The binder covered a surface of aminoglycoside N(6')-acetyltransferase type 1, from Bacillota, that took in the target's N-terminal helix, the strand following it, and a loop and helix farther along the chain. All structures and effects on binding described here came from computational prediction, not from experiment.

Target sequence: MKLVRELIKGEGLSVGKIIKVNDRSIDSVTELAMKLWPDNDYQELKEEFAKMLHTDNNKVFLYLVDGNPIGFAHFSIRTDYVEGSDSSPIGYIEGIYVEAEYRRQGVSKELLAKGEQWVREKGYSEIASSCEYDNTTSYHFHKGIGFKEANRIICFIKDIR

Starting binder, a 71-residue minibinder: SLEELFKRMVEAVKAGDDKAAEYYRSLGREELKRMLKAEGEDEEVINNSSVVYKRDLSEDELERELRFDFN

Predicted starting complex, target first:
């Protein structure tokens, strides 16, 4: 690693590393997840991550740059119906976030590759995701990392109180 | 060389050329793996390490990038 660090010195370049989230990194992933879902309560989100880390059907990865957290991805195994799937159980992207300064260079694709590997190791062959119809950025992101649009749905709700 | 590959990756990132950035980063990652293996690093370090570039973004650019999410 020392030779690599010397070669990249002075160019805004750093060494990045993906780790599996554990009990010691819960605050790091929660802080990043709050940027993705800012309307959540921090303490509740932190407790959800703490619970999920001790399950077999969730996996969370953290992207570190020189030891600093700059991105995360949360994957799950879903057994309920997933729109457009051909199989069950199926992998699912629950959330993925990368700090803006580190985007547009494949960091999120590396995080996705780790999640895909985990889903394959669990014995499953599909991974799914979704976005709202007007989230053009998320739509193009999914298409750019190899997803195909499977379906579009319109959701209805009626208050019956 | 590794240095040249990362230089080309940085140029592509600055230019917003996503395909070129990914291409040179991929080539650089393969060379990085070779170097780390030759240095005797363990397999976990080899398989989970990369080189990344920290972009220098204006406040307006940062706001546009933060709207990128799955929702």
């Amino acid at each position: 690693m020392k030779l690599v660090r010397e070669l990249i010195k002075g160019e805004g370049l750093s060494v990045g590393k993906i780790i599996k989230v554990n009990d010691r990194s819960i605050d790091s992933v929660t802080e990043l997840a709050m940027k993705l879902w800012p309307d959540n309560d921090y303490q509740e989100l932190k407790e959800e991550f703490a619970k999920m880390l001790h399950t077999d059907n969730n996996k969370v990865f953290l992207y570190l740059v020189d030891g600093n957290p700059i991105g995360f991805a949360h994957f799950s195994i879903r057994t309920d119906y997933v729109e457009g799937s051909d199989s069950s159980p199926i992998g699912y992207i629950e959330g993925i976030y990368v700090e803006a300064e580190y985007r547009r260079q494949g960091v999120s694709k590396e995080l996705l590759a780790k999640g895909e590997q985990w889903v394959r190791e669990k014995g499953y062959s599909e991974i799914a995701s979704s976005c709202e119809y007007d989230n053009t950025t998320s739509y193009h992101f999914h298409k750019g990392i190899g997803f195909k649009e499977a379906n579009r749905i319109i959701c209805f709700i009626k208050d019956i109180r | 060389s590794l240095e040249e590959l990362f230089k080309r990756m940085v140029e592509a990132v600055k230019a917003g050329d996503d395909k070129a950035a990914e291409y040179y980063r991929s080539l650089g990652r393969e060379e990085l793996k070779r170097m780390l293996k030759a240095e005797g690093e363990d397999e976990e370090v080899i398989n989970n390490s990369s080189v990344v570039y920290k972009r220098d973004l204006s406040e307006d650019e940062l706001e546009r990038e933060l709207r990128f999410d799955f929702n």

In the starting model, binder residues S50 to Y53 formed a strand paired with the target's strand around S14 and G16. The binder's second helix reached from target M1 to K109 and E110, while its fourth helix and tail lay along target A100, R103 and T137. Each trial made one or more swaps in the best design so far, the incumbent, and was compared with it.

## Trial 1: L57M/E65Q

The predicted effect of L57M/E65Q on binding was neutral, and the starting design remained the incumbent. In the binder's loop, methionine packed against target A100 and E101 just as leucine had. In the fourth helix, glutamine kept the backbone hydrogen bond to target R103 but lost the salt bridge to it and the packing on A100. That charge pair therefore seemed dispensable, at least alongside L57M.

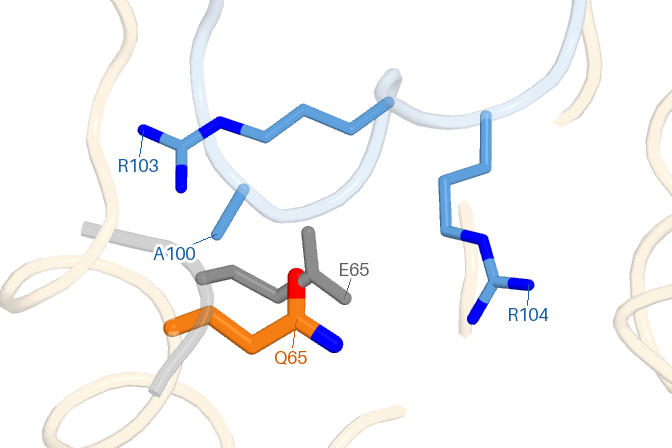
E65Q is shown near target A100, R103 and R104, with the old side chain gray, the new one orange and target residues blue. In every panel, a dashed line is a polar contact in that particular model; the text goes by what most predictions agree on, which may be fewer bonds.

## Trial 2: R25H

Introduced into this binder, R25H was a predicted improvement and was carried forward. Arginine, in the second helix, had formed hydrogen bonds to target Y63 and the backbone of Q105 and G106, along with a salt bridge to E110. Histidine instead packed against target E110 and hydrogen-bonded to it. A compact polar ring may have fitted this spot better than a long charged chain, despite reaching fewer partners.

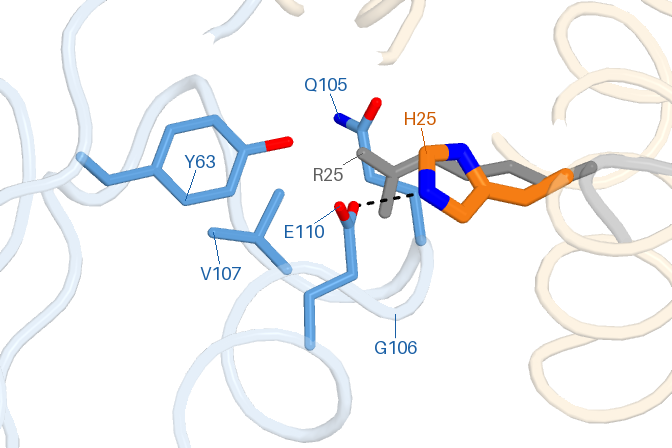
R25H is shown with target Y63, Q105, G106, V107 and E110.

## Trial 3: E22R

After E22R, the binder showed a loss in predicted affinity relative to the incumbent. Both side chains, projecting from the second helix, packed on target G106, but only glutamate could form the salt bridge with target K109. Replacing an attraction with a positive charge near that lysine was the likely cost.

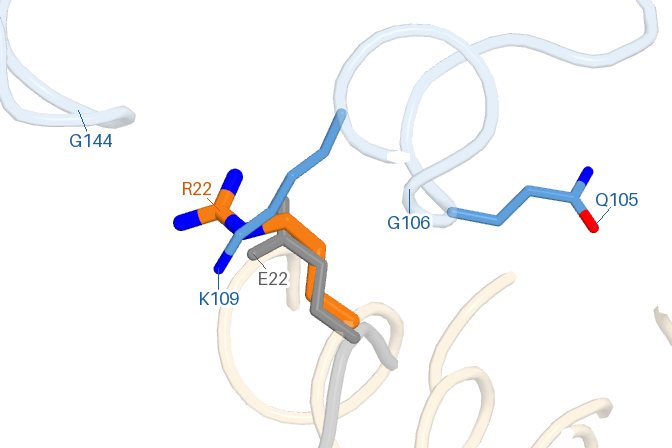
E22R is shown with target Q105, G106, K109 and G144.

## Trial 4: V52K

Introduced into the incumbent, V52K produced a large loss in computed binding. Valine, on the binder's strand, paired with the backbone of target S14 and packed against Y63, V65 and Y102. Lysine kept these contacts and also reached target V107, the Q105 backbone and, through a salt bridge, E110. The additions apparently failed to repay the cost of fitting a long, charged side chain among largely hydrophobic neighbors.

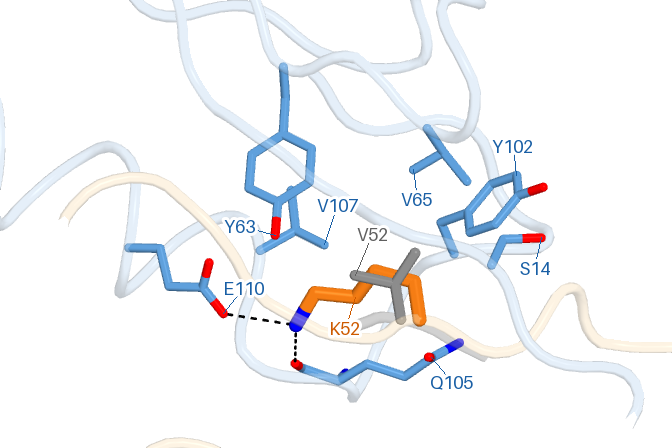
V52K is shown with target S14, Y63, V65, Y102, Q105, V107 and E110.

## Trial 5: S50P/V51I

The predicted effect of S50P/V51I was severely detrimental, and the binder could no longer be placed reliably on the target. In the incumbent's strand, S50 had hydrogen-bonded backbone to backbone with target G16, and V51 had packed on target I8 and L13. Proline lacks an amide hydrogen and could have broken the strand pairing, although the bulkier isoleucine might also have contributed.

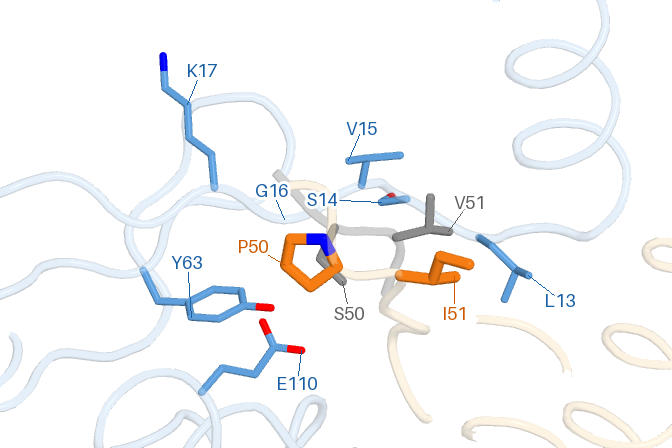
S50P/V51I is shown with target L13, S14, V15, G16, K17, Y63 and E110.

## Trial 6: Y53K/L66Q

Y53K/L66Q was a setback for modelled binding. At the end of the binder's strand, tyrosine had lain against target E11, G12 and L13. Lysine retained only the L13 contact and the backbone hydrogen bond to target Q105. Position 66, in the fourth helix, merely grazed the target with either side chain. Loss of the broad aromatic ring was a plausible cause, but the swaps were not separated.

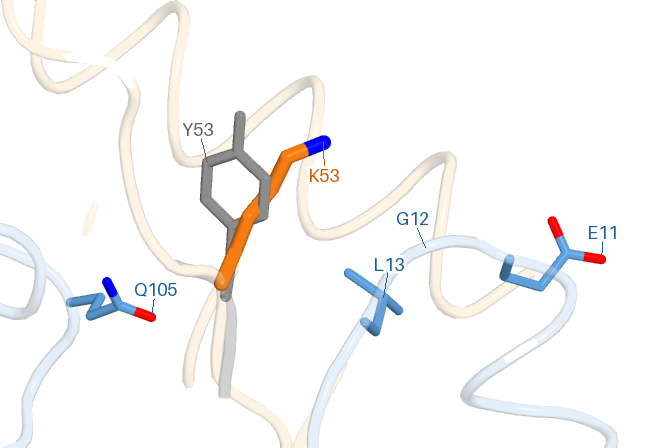
Y53K is shown with target E11, G12, L13 and Q105.

## Trial 7: D69A

After D69A, predicted affinity was on a par with the incumbent's, and the swap was not kept. This tail position lost its backbone hydrogen bond to target N135 and packed on target Y97 instead, while binder N71 picked up a hydrogen bond to N135. The tail seemed able to trade one contact for another.

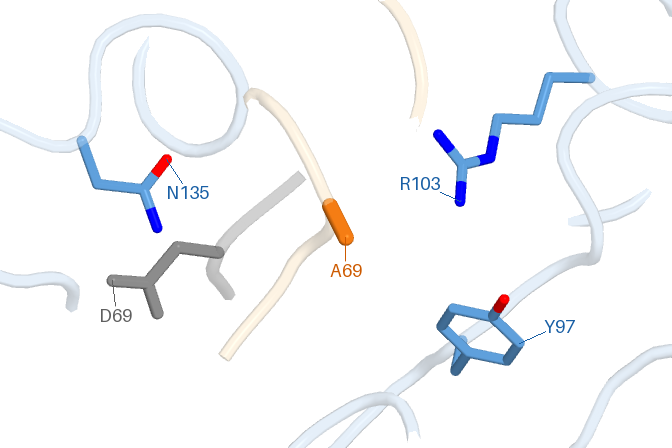
D69A is shown with target Y97, R103 and N135.

## Trial 8: L66E

Introduced into the incumbent, L66E produced no net change in computed binding. Where leucine had only brushed target Y97 and R103, glutamate packed on and hydrogen-bonded to T137, and its backbone bonded to R103. Binder E65 and F68 each gave up a contact with target R103, which may have offset these gains.

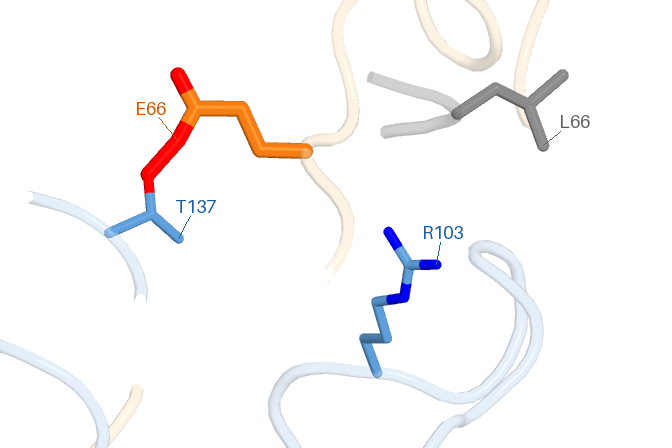
L66E is shown near target R103 and T137, with the old binder laid onto the new pose.

## Trial 9: R55Q

The effect of R55Q on binding was predicted to be neutral. In the loop after the binder's strand, glutamine preserved the packing and backbone pairing with target E101. It exchanged a hydrogen bond to the target's A100 backbone for bonds to those of E101 and R103. Removing a positive charge near target R104 brought no evident benefit.

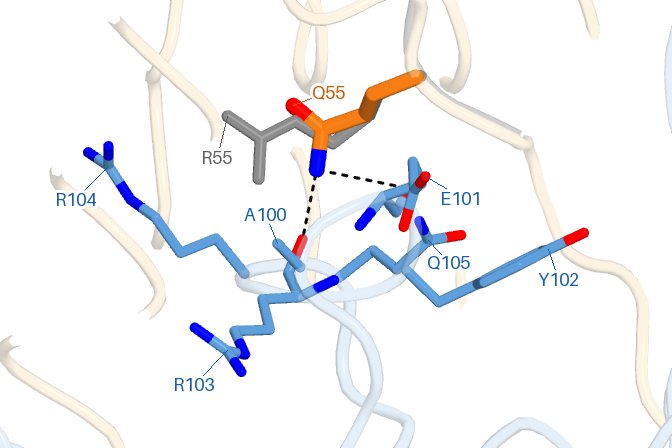
R55Q is shown with target A100, E101, Y102, R103, R104 and Q105.

## Trial 10: V45M

Introduced into this binder, V45M was a neutral change for modelled binding. From the third helix, the longer methionine packed against target M1, which valine had scarcely reached. Extra contact from this position with a possibly mobile chain end appeared to be worth little.

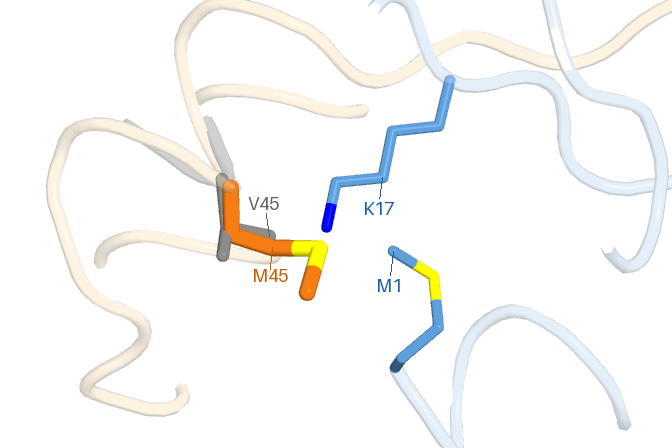
V45M is shown with target M1 and K17.

## Trial 11: L36S

After L36S, predicted affinity fell far below the incumbent's, and no dependable bound arrangement emerged. Leucine, in the second helix, had packed on target M1. Small, polar serine would offer little hydrophobic surface there and is less favorable in a helix. So large a loss suggested that leucine also supported the binder's own fold, though the contacts could not establish this.

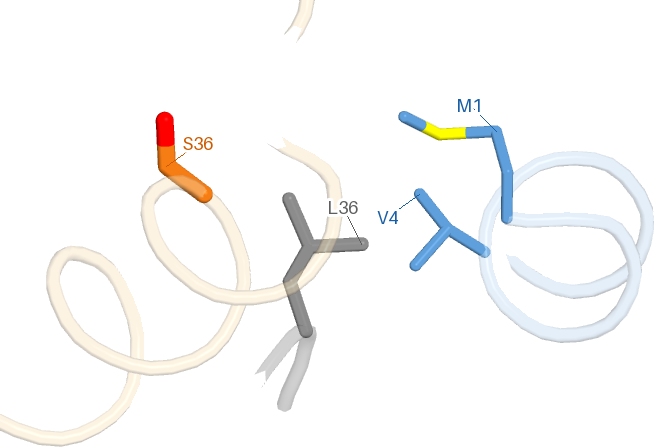
L36S is shown near target M1 and V4, with the variant laid onto the earlier design's pose.

## Trial 12: V52I

Introduced into the incumbent, V52I produced a large loss in predicted binding. Isoleucine kept valine's backbone pairing with target S14 and its packing on Y63, V65 and Y102, so the local contacts did not explain the result. Elsewhere, binder V10, R29 and L32 lost their packing on the target. Together with V52K, this suggested a site with little room for anything larger than valine, charged or not.

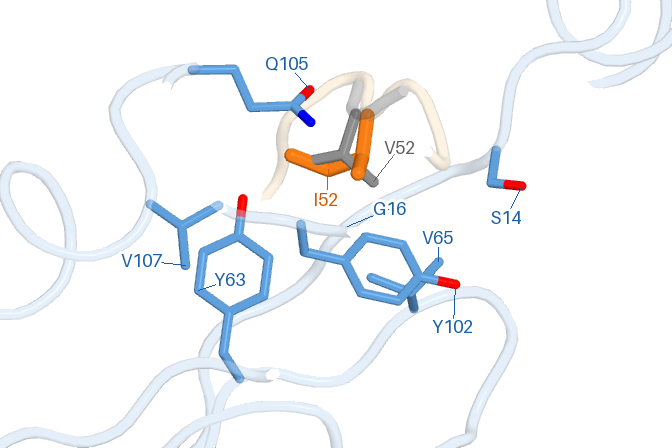
V52I is shown with target S14, G16, Y63, V65, Y102, Q105 and V107.

## Trial 13: E3V/R55K

The computed effect of E3V/R55K on binding was neutral. Valine in the first helix added packing on target L7 and E11, while binder V10 and Y53 lost contact with target L13. Lysine at position 55, like glutamine before it, kept the packing and backbone pairing with target E101. Those shared contacts probably mattered more than arginine's particular tip.

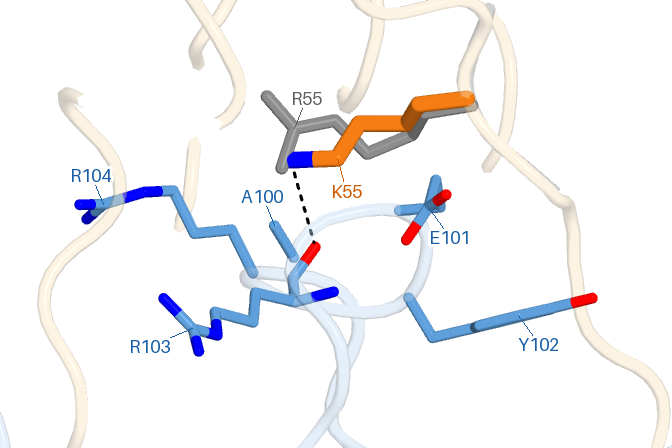
R55K is shown with target A100, E101, Y102, R103 and R104.

## Trial 14: L62R/E63R

L62R/E63R was an improvement for predicted binding and became the incumbent. In the fourth helix, L62 had made only glancing contact with target A100, whereas arginine formed salt bridges with target E99 and E101. Position 63 had no persistent target contact before or after. Charge complementarity at this acidic patch was a reasonable explanation, but neither swap was tested alone, and both made the helix more positive.

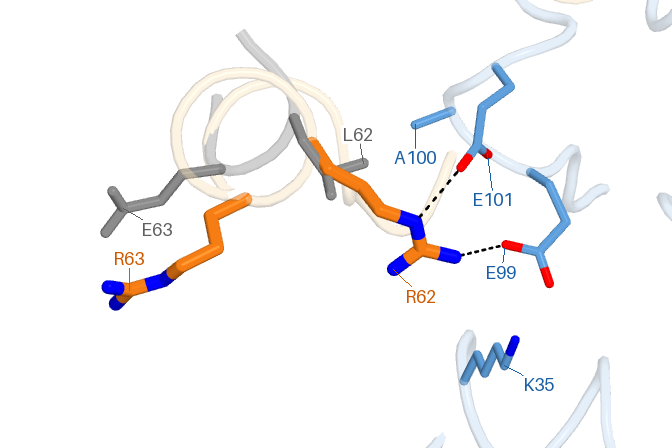
L62R/E63R is shown with target K35, E99, A100 and E101.

## Trial 15: E65L

After E65L, the binder showed lower predicted affinity than the incumbent. Leucine kept the packing on target A100 and the backbone hydrogen bond to R103, but lost the salt bridge that glutamate now made with target R104. Since glutamine had been tolerated in the earlier double swap, the position may have needed polarity beside these arginines more than a negative charge as such.

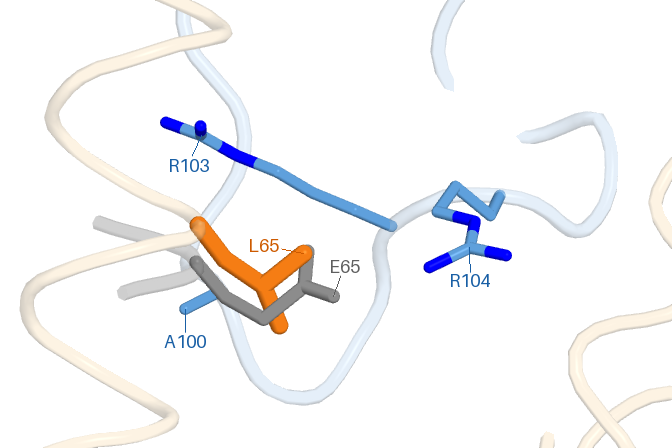
E65L is shown with target A100, R103 and R104.

## Trial 16: S49T

Introduced into the incumbent, S49T produced a gain in predicted binding and was kept. At the start of the binder's strand, serine had been only marginally in contact with target M1 and G16, while threonine packed on M1. Its added methyl group and its preference for strand conformations may both have helped.

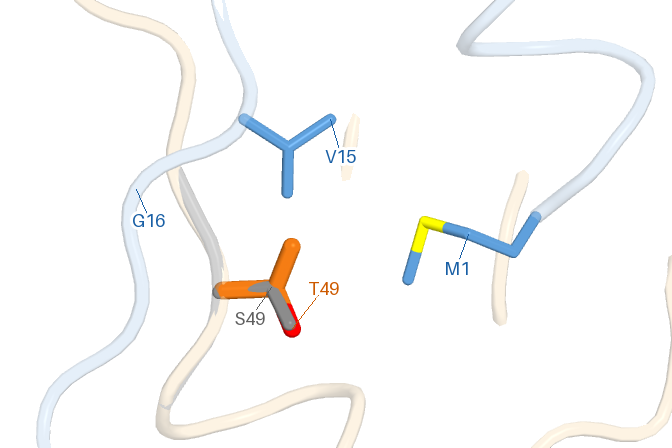
S49T is shown with target M1, V15 and G16.

## The resulting design

The best design overall carried R25H/S49T/L62R/E63R. It was predicted to bind far better than the starting design, with a confidently modelled interface.

Final sequence: SLEELFKRMVEAVKAGDDKAAEYYHSLGREELKRMLKAEGEDEEVINNTSVVYKRDLSEDERRRELRFDFN

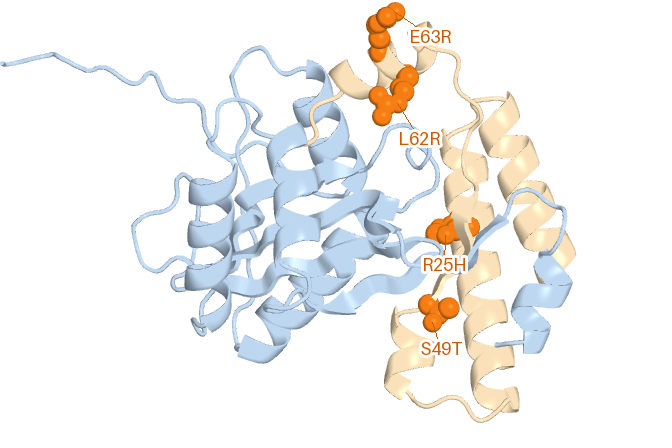
The whole final complex is shown with the target pale blue, the binder pale orange and the side chains that differ from the start as orange spheres.

The predictions favored an intact binder strand paired with target S14 and G16, with threonine at position 49 beside target M1 and valine at 52 against target Y63, V65 and Y102. Less certainly, they favored keeping S50, V51 and the aromatic Y53. In the binder's second helix, they favored hydrophobic leucine at 36, compact histidine at 25 facing target E110, and an acid at 22 facing target K109. In the fourth helix, they favored a polar side chain at 65 and the arginine pair at 62 and 63, with R62 meeting target E99 and E101.

Binder positions 3, 45, 55, 57, 66 and 69 tolerated substitution without predicted gain. The changes to avoid, on these predictions, were a larger side chain at 52, serine at 36, a positive charge at 22, leucine at 65 and, probably, proline within the paired strand.